# Designing a minibinder for an ArsR-type helix-turn-helix protein

The target is an HTH arsR-type domain-containing protein from Actinomycetes.

Target sequence: MADSSDPRVADLGTAKALANPVRQRILRELDLVTEATSTTLAERLGMTTGATSYNLRVLAKYGLVEEVSELARGRERWWRKVRVDIRLGPTRDEQVKATVDQLNQLWLSQDIELFTRFRQQQARMGEWGDAMPYSRGSIQVTTAELAAFFEEYLTLLRKYQRDSADTPADARTVHTRFLAFPEPEETG

Starting binder sequence: SDPFAHLPPRPRRFFRTLDAGLREAAQIIAEIEEAEDEGDEAKTYRLRQYLDFLLMLISMHISTYLSQ

Structure prediction before any mutation:
Amino acid sequence: MADSSDPRVADLGTAKALANPVRQRILRELDLVTEATSTTLAERLGMTTGATSYNLRVLAKYGLVEEVSELARGRERWWRKVRVDIRLGPTRDEQVKATVDQLNQLWLSQDIELFTRFRQQQARMGEWGDAMPYSRGSIQVTTAELAAFFEEYLTLLRKYQRDSADTPADARTVHTRFLAFPEPEETG
Amino acid sequence: SDPFAHLPPRPRRFFRTLDAGLREAAQIIAEIEEAEDEGDEAKTYRLRQYLDFLLMLISMHISTYLSQ
């Protein structure tokens, strides 16, 4: 699947495929290089080609990565991430919840590592060192309007999630995180 | 040396990440104090935003770990 148009709520299999340190490292590398072979990924990650190939096949089974046949040369297989909107909704299934918590832990660990490295490199990054927009605000919405707002936000993100052929050569990956929460009731 | 090398893999990863995050937070706090001493309000404001974000990540890292 070259492009995902619909959100996916994580099922157990997909959550397990994502909640693995090695597979998270593969996915992060594919964000950086767009397409790669098992050999290239193994070299970058300090892994065997066999281990890398196995983990790519697990990710492919759940539609998280795909082969790029137009880049194939000889026996080389090229891989890329599938663009997919995976949502971690509430669940009463304890096994799904535990797996999602493991995934959240891996994502938080990655974000701390990435932000720490950004901070340490910031003075050497030229204009990119100042490229961290920050905004505080509030909106007044119904629950239906909030859901619509979030879908518009994701549509805006998809405008900048382009195929490599349409991505400017000087583009850099920018990590985005969205969090909103409703005003709580006053106590007492 | 790695003070967490003796731990099982899950707590080892947790404490390595926490340690790295807390060290960076301490660095940012030191930079804020320096910027305040220099009267650089724009830099102070920017550094406080960085610190707020990092402390949020650290807090979520801790709470997610304890919920497992």

All structures and effects on binding described here are computed predictions, not measurements.

## Mutant 1

How does F53H, in the binder's second helix, compare with the starting design?

Result: It ranks worse. Binder F53 lies against the target's F115 and M132, both nonpolar. With histidine there, the binder can no longer be placed reliably on the target, so the new contacts are unknown. A smaller, more polar ring is probably a poor match for this greasy patch. The starting sequence remains the working design.

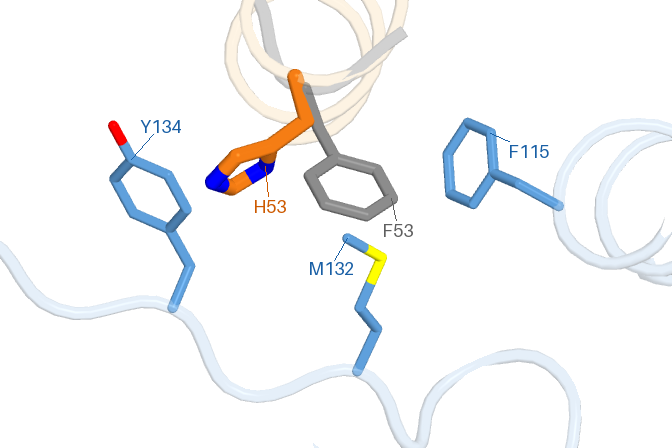
F53H, laid onto the earlier design's pose near target F115, M132 and Y134, with the old side chain gray, the new one orange and target residues blue. The close-ups each come from a single predicted structure, whose polar contacts are dashed; the text goes by what most predictions agree on, which may be fewer bonds.

## Mutant 2

What happens with A20L, in the binder's first helix?

Result: The mutant ranks better and becomes the working design. Alanine only grazes target T116, whereas leucine rests against both T116 and E113. Elsewhere, binder T64 gains a contact with target L108. The longer side chain likely fills space that alanine leaves open, covering the methyl group of T116 and the hydrocarbon stem of E113.

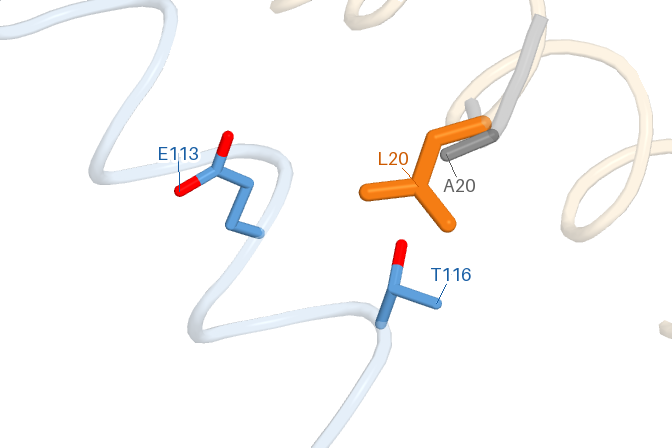
A20L, shown with target E113 and T116.

## Mutant 3

How does the working design respond to Y65E, late in the second helix?

Result: This change ranks worse, so Y65 stays. Both residues make a backbone hydrogen bond with target Q105, but only tyrosine also nestles against it. Binder T64 loses its contact with target L108 as well. The likely cost is the broad aromatic surface over Q105, which a flexible, charged glutamate does not replace.

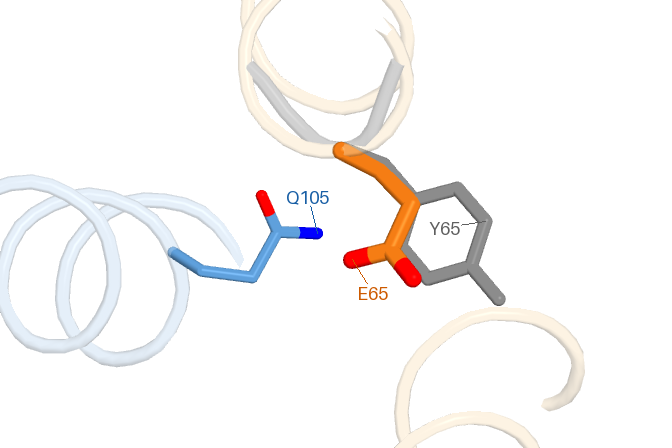
Y65E, shown with target Q105.

## Mutant 4

What is the effect of R13A, in the first helix?

Result: The ranking is about the same, and the change is not kept. In the working design, binder R13 merely brushes target P21 and L106, and alanine has no lasting contact at all. The arginine therefore seems to add little. The contact between binder T64 and target L108 disappears again, which suggests that its loss is not what hurts mutant 3.

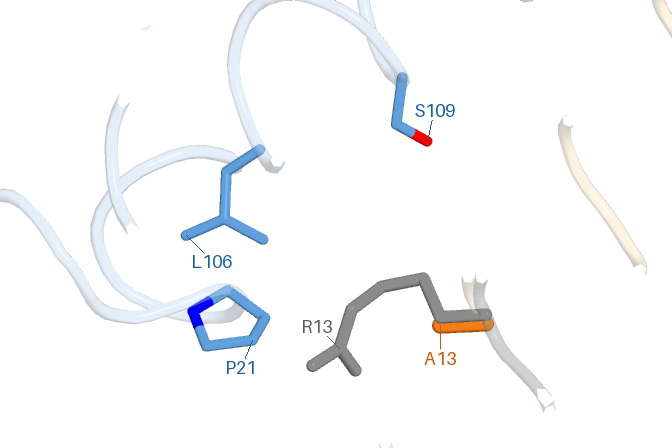
R13A, shown with target P21, L106 and S109.

## Mutant 5

Where does H61F, in the second helix, leave the design?

Result: It ranks better, and F61 joins L20 in the working design. Histidine hydrogen-bonds to target Q105, through both side chain and backbone, and leans on S109 and I112. Phenylalanine gives up the side-chain bond but fits against target Q105, L108, S109 and I112. Binder T64 meanwhile trades target L108 for D101. With leucine and isoleucine lining this site, a larger nonpolar ring appears to be worth more than the polar bond.

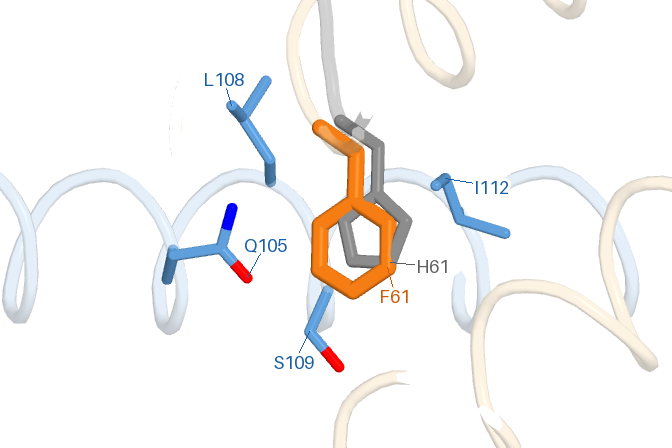
H61F, shown with target Q105, L108, S109 and I112.

## Mutant 6

What does S1H, at the binder's amino terminus, do to the ranking?

Result: There is no real difference. Neither serine nor histidine stays in touch with the target from this loop, so the new ring has no evident partner. The working design keeps S1.

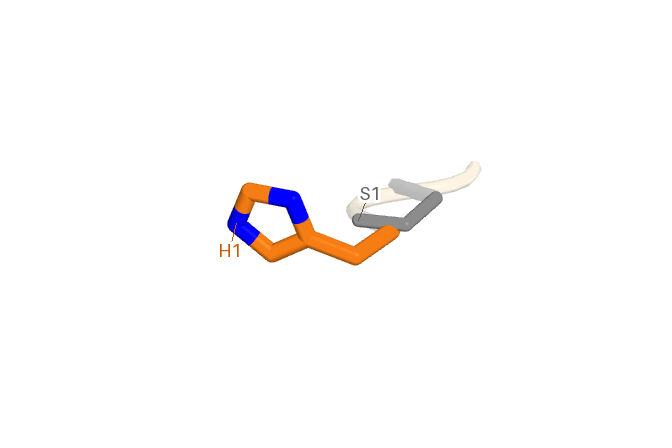
S1H, with no target residue near enough to draw.

## Mutant 7

How does E24P, in the middle of the first helix, fare?

Result: It ranks far worse and is discarded. Binder E24 sits against target T116 and R119 and forms a salt bridge with the arginine. The proline mutant yields no dependable model of the complex. Proline has no charge to pair with R119, and it lacks the backbone NH needed for regular helical hydrogen bonding. Either could explain the drop, and this mutant cannot separate them.

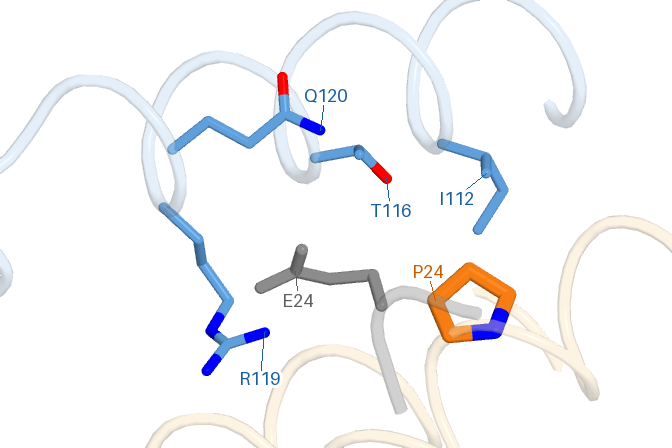
E24P, shown with target I112, T116, R119 and Q120.

## Mutant 8

How does F61N, in the second helix, measure up to the working design?

Result: Asparagine ranks worse, so phenylalanine stays. N61 makes a hydrogen bond to target Q105 and still meets L108 and I112, but it loses the ring's snug fit against Q105 and S109. Histidine and asparagine both offer Q105 a side-chain bond, and both rank below phenylalanine. Together they suggest that nonpolar bulk matters more here.

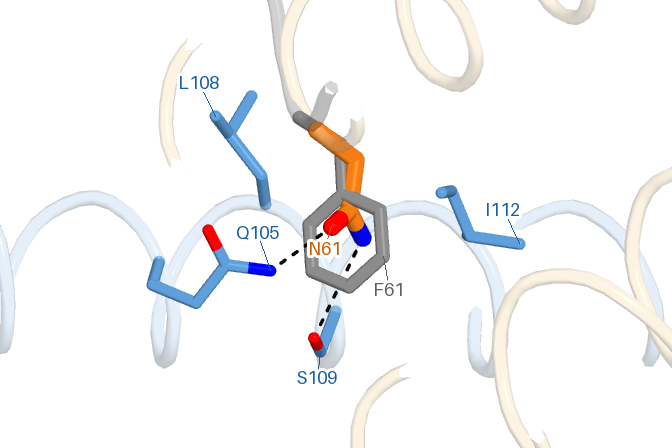
F61N, shown with target Q105, L108, S109 and I112.

## Mutant 9

What comes of D37A, late in the first helix?

Result: The mutant ranks level with the working design and is not adopted. Binder position 37 is clear of the target with either residue. Alanine generally suits a helix better than aspartate does, but no benefit shows here.

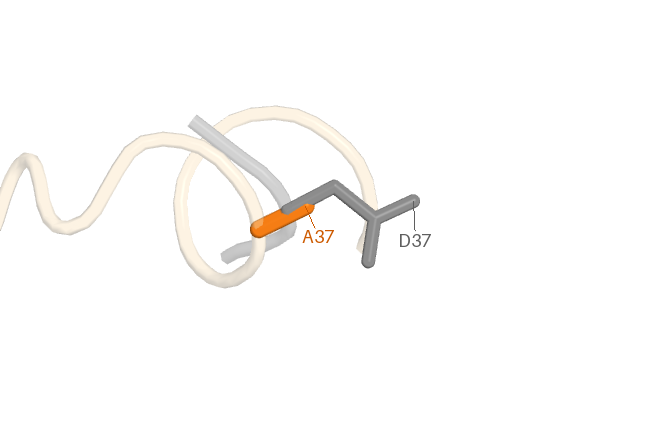
D37A, with no target residue within drawing range.

## Mutant 10

How does the charge reversal E38R, also late in the first helix, turn out?

Result: The ranking hardly moves, and E38 remains. Neither the glutamate nor the arginine engages the target. With no partner across the interface, the sign of this charge seems to matter little.

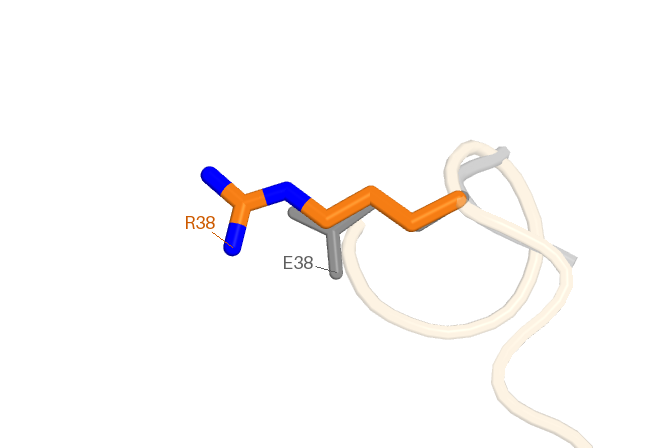
E38R, with no target residue close enough to show.

## Mutant 11

What follows from S67K, at the end of the second helix?

Result: It ranks about the same, leaving the working design as it is. Binder S67 hydrogen-bonds to target D101, while lysine only skims that residue. Opposite charges might be expected to pair, but no salt bridge appears. Contacts so near a chain end are often mobile and exposed to water, which may be why losing this bond costs little.

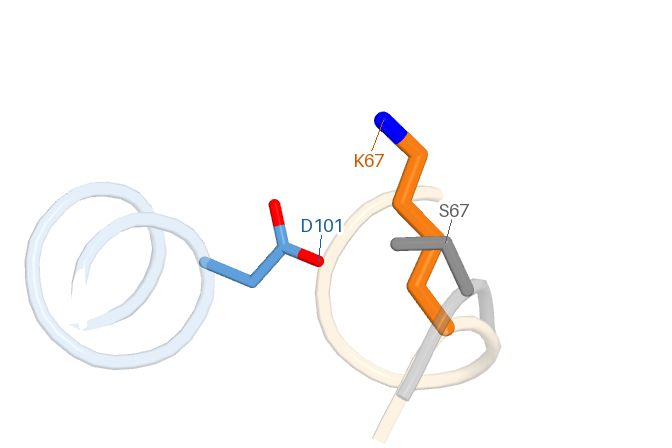
S67K, shown with target D101.

## Mutant 12

What happens when D37A + E41A + S63E + L66R are made together, one in the first helix and three in the second?

Result: The combination ranks better, and all four changes enter the working design. None of these binder positions holds a contact with the target before or after, and binder T64 loses touch with target D101 and N104. The contacts thus do not explain the gain.

The set makes the binder less negative overall and replaces a leucine with a water-friendly arginine, so an indirect effect through charge or helix stability is possible. D37A alone makes no difference in mutant 9, and the others are not tried singly, so no one change can take the credit.

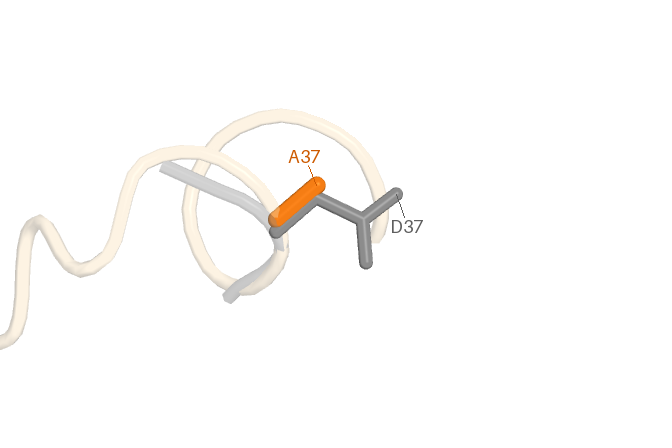
D37A, one of this mutant's changes, with no target residue near enough to draw.

## Mutant 13

How does A42R, early in the second helix, compare?

Result: It ranks neither better nor worse, and A42 is retained. Neither side chain settles against the target. A backbone hydrogen bond between binder F61 and target Q105, present in the current working design, drops out with no apparent penalty.

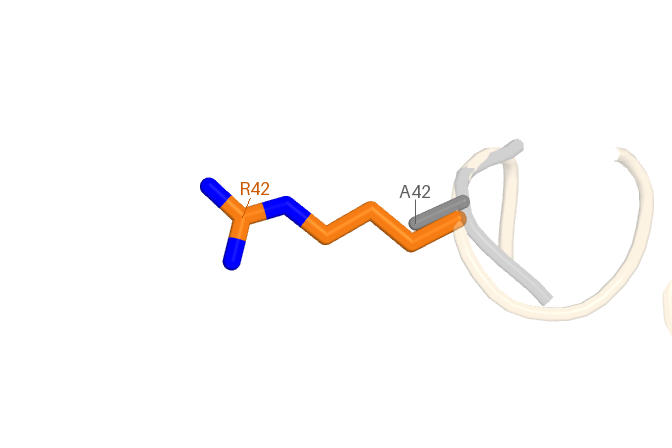
A42R, with no target residue in range to be shown.

## Mutant 14

What is the outcome of Q68N, at the binder's last residue?

Result: The two designs rank much alike, so Q68 stays. Glutamine touches target D101 and hydrogen-bonds to its backbone. Asparagine, one carbon shorter, keeps the touch but not the bond. As in mutant 11, a hydrogen bond from the binder's tail to D101 looks dispensable.

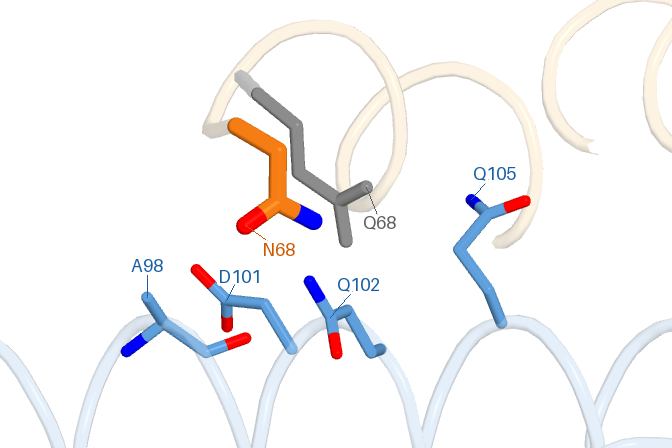
Q68N, shown with target A98, D101, Q102 and Q105.

## Mutant 15

Where does F14A + I28V + Y50F + S67A rank, with two changes in each helix?

Result: It ranks far worse, and none of the changes is kept. Binder Y50 lies against target F115, R119, Q122 and M132 and hydrogen-bonds to Q122. Phenylalanine keeps those neighbors and adds target F118, but without a hydroxyl it loses the bond.

The other positions keep their partners: binder residue 28 still rests on target R119, while 14 and 67 still graze target Q105 and D101, respectively. Binder T64 regains target D101 and N104, and binder F61 loses its backbone bond to Q105.

The missing Q122 bond is one plausible cause. F14A and I28V also remove nonpolar bulk that may support the binder's own fold. With all four changed at once, the cause remains uncertain.

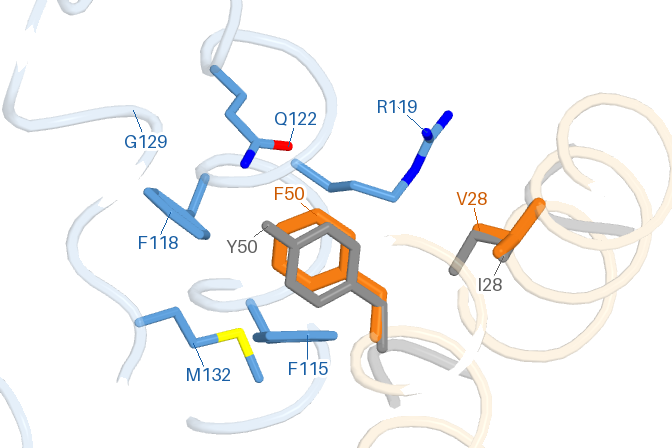
Y50F and I28V, shown with target F115, F118, R119, Q122, G129 and M132.

## Mutant 16

What does M60T, in the second helix, bring?

Result: Threonine ranks worse, and M60 is kept. Both residues meet target L108, so the contacts alone do not explain the drop. Methionine's long, flexible side chain may cover the leucine more fully. Threonine is shorter and more polar, and its branching near the backbone is less favorable in a helix.

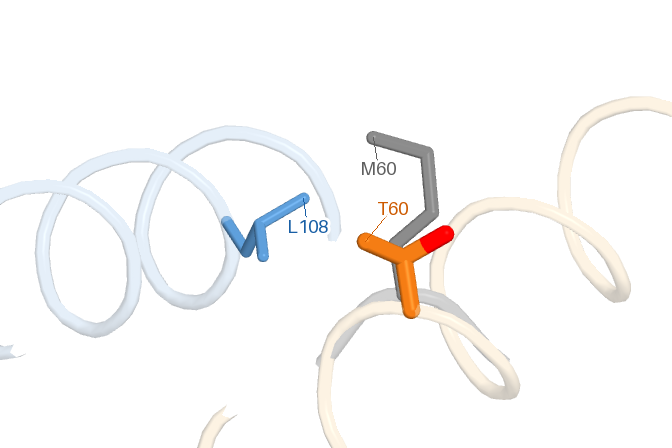
M60T, shown with target L108.

## The final design

The best design overall is mutant 12, which carries A20L + D37A + E41A + H61F + S63E + L66R. It ranks far better than the starting design, and its interface is predicted with confidence.

Final binder sequence: SDPFAHLPPRPRRFFRTLDLGLREAAQIIAEIEEAEAEGDAAKTYRLRQYLDFLLMLISMFIETYRSQ

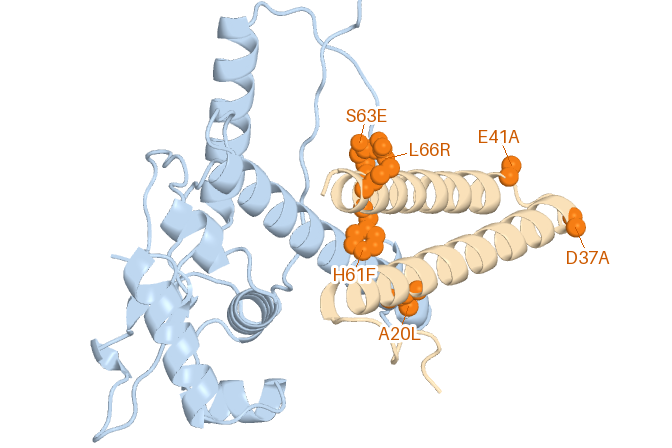
The final complex, with the target pale blue, the binder pale orange and the side chains that differ from the start as orange spheres.

## What this target wants from a binder

The predictions favor two helices laid along the target's helical stretch from D101 to Q122, reaching the loop residues M132 and Y134. Substantial nonpolar or aromatic side chains do best at several binder positions: L20 against target E113 and T116, F53 against F115 and M132, M60 against L108, F61 against Q105, L108, S109 and I112, and Y65 against Q105. Binder L54 and L57 extend this surface over target F115, D111 and I112, though neither is varied.

Polar partners complete the modelled interface. Binder E24 and E31 form salt bridges with target R119, T17 hydrogen-bonds to target S109, and Y50 to target Q122. These are sensible to preserve, although no mutant isolates the value of any one bond.

Single changes at binder positions 1, 13, 37, 38, 42, 67 and 68 have little predicted effect, though changes away from the interface can help in combination. The predictions argue against proline at 24, against shrinking 14 and 28 together with Y50F + S67A, and above all against smaller, more polar side chains at 53, 60, 61 and 65, even when one offers a hydrogen bond.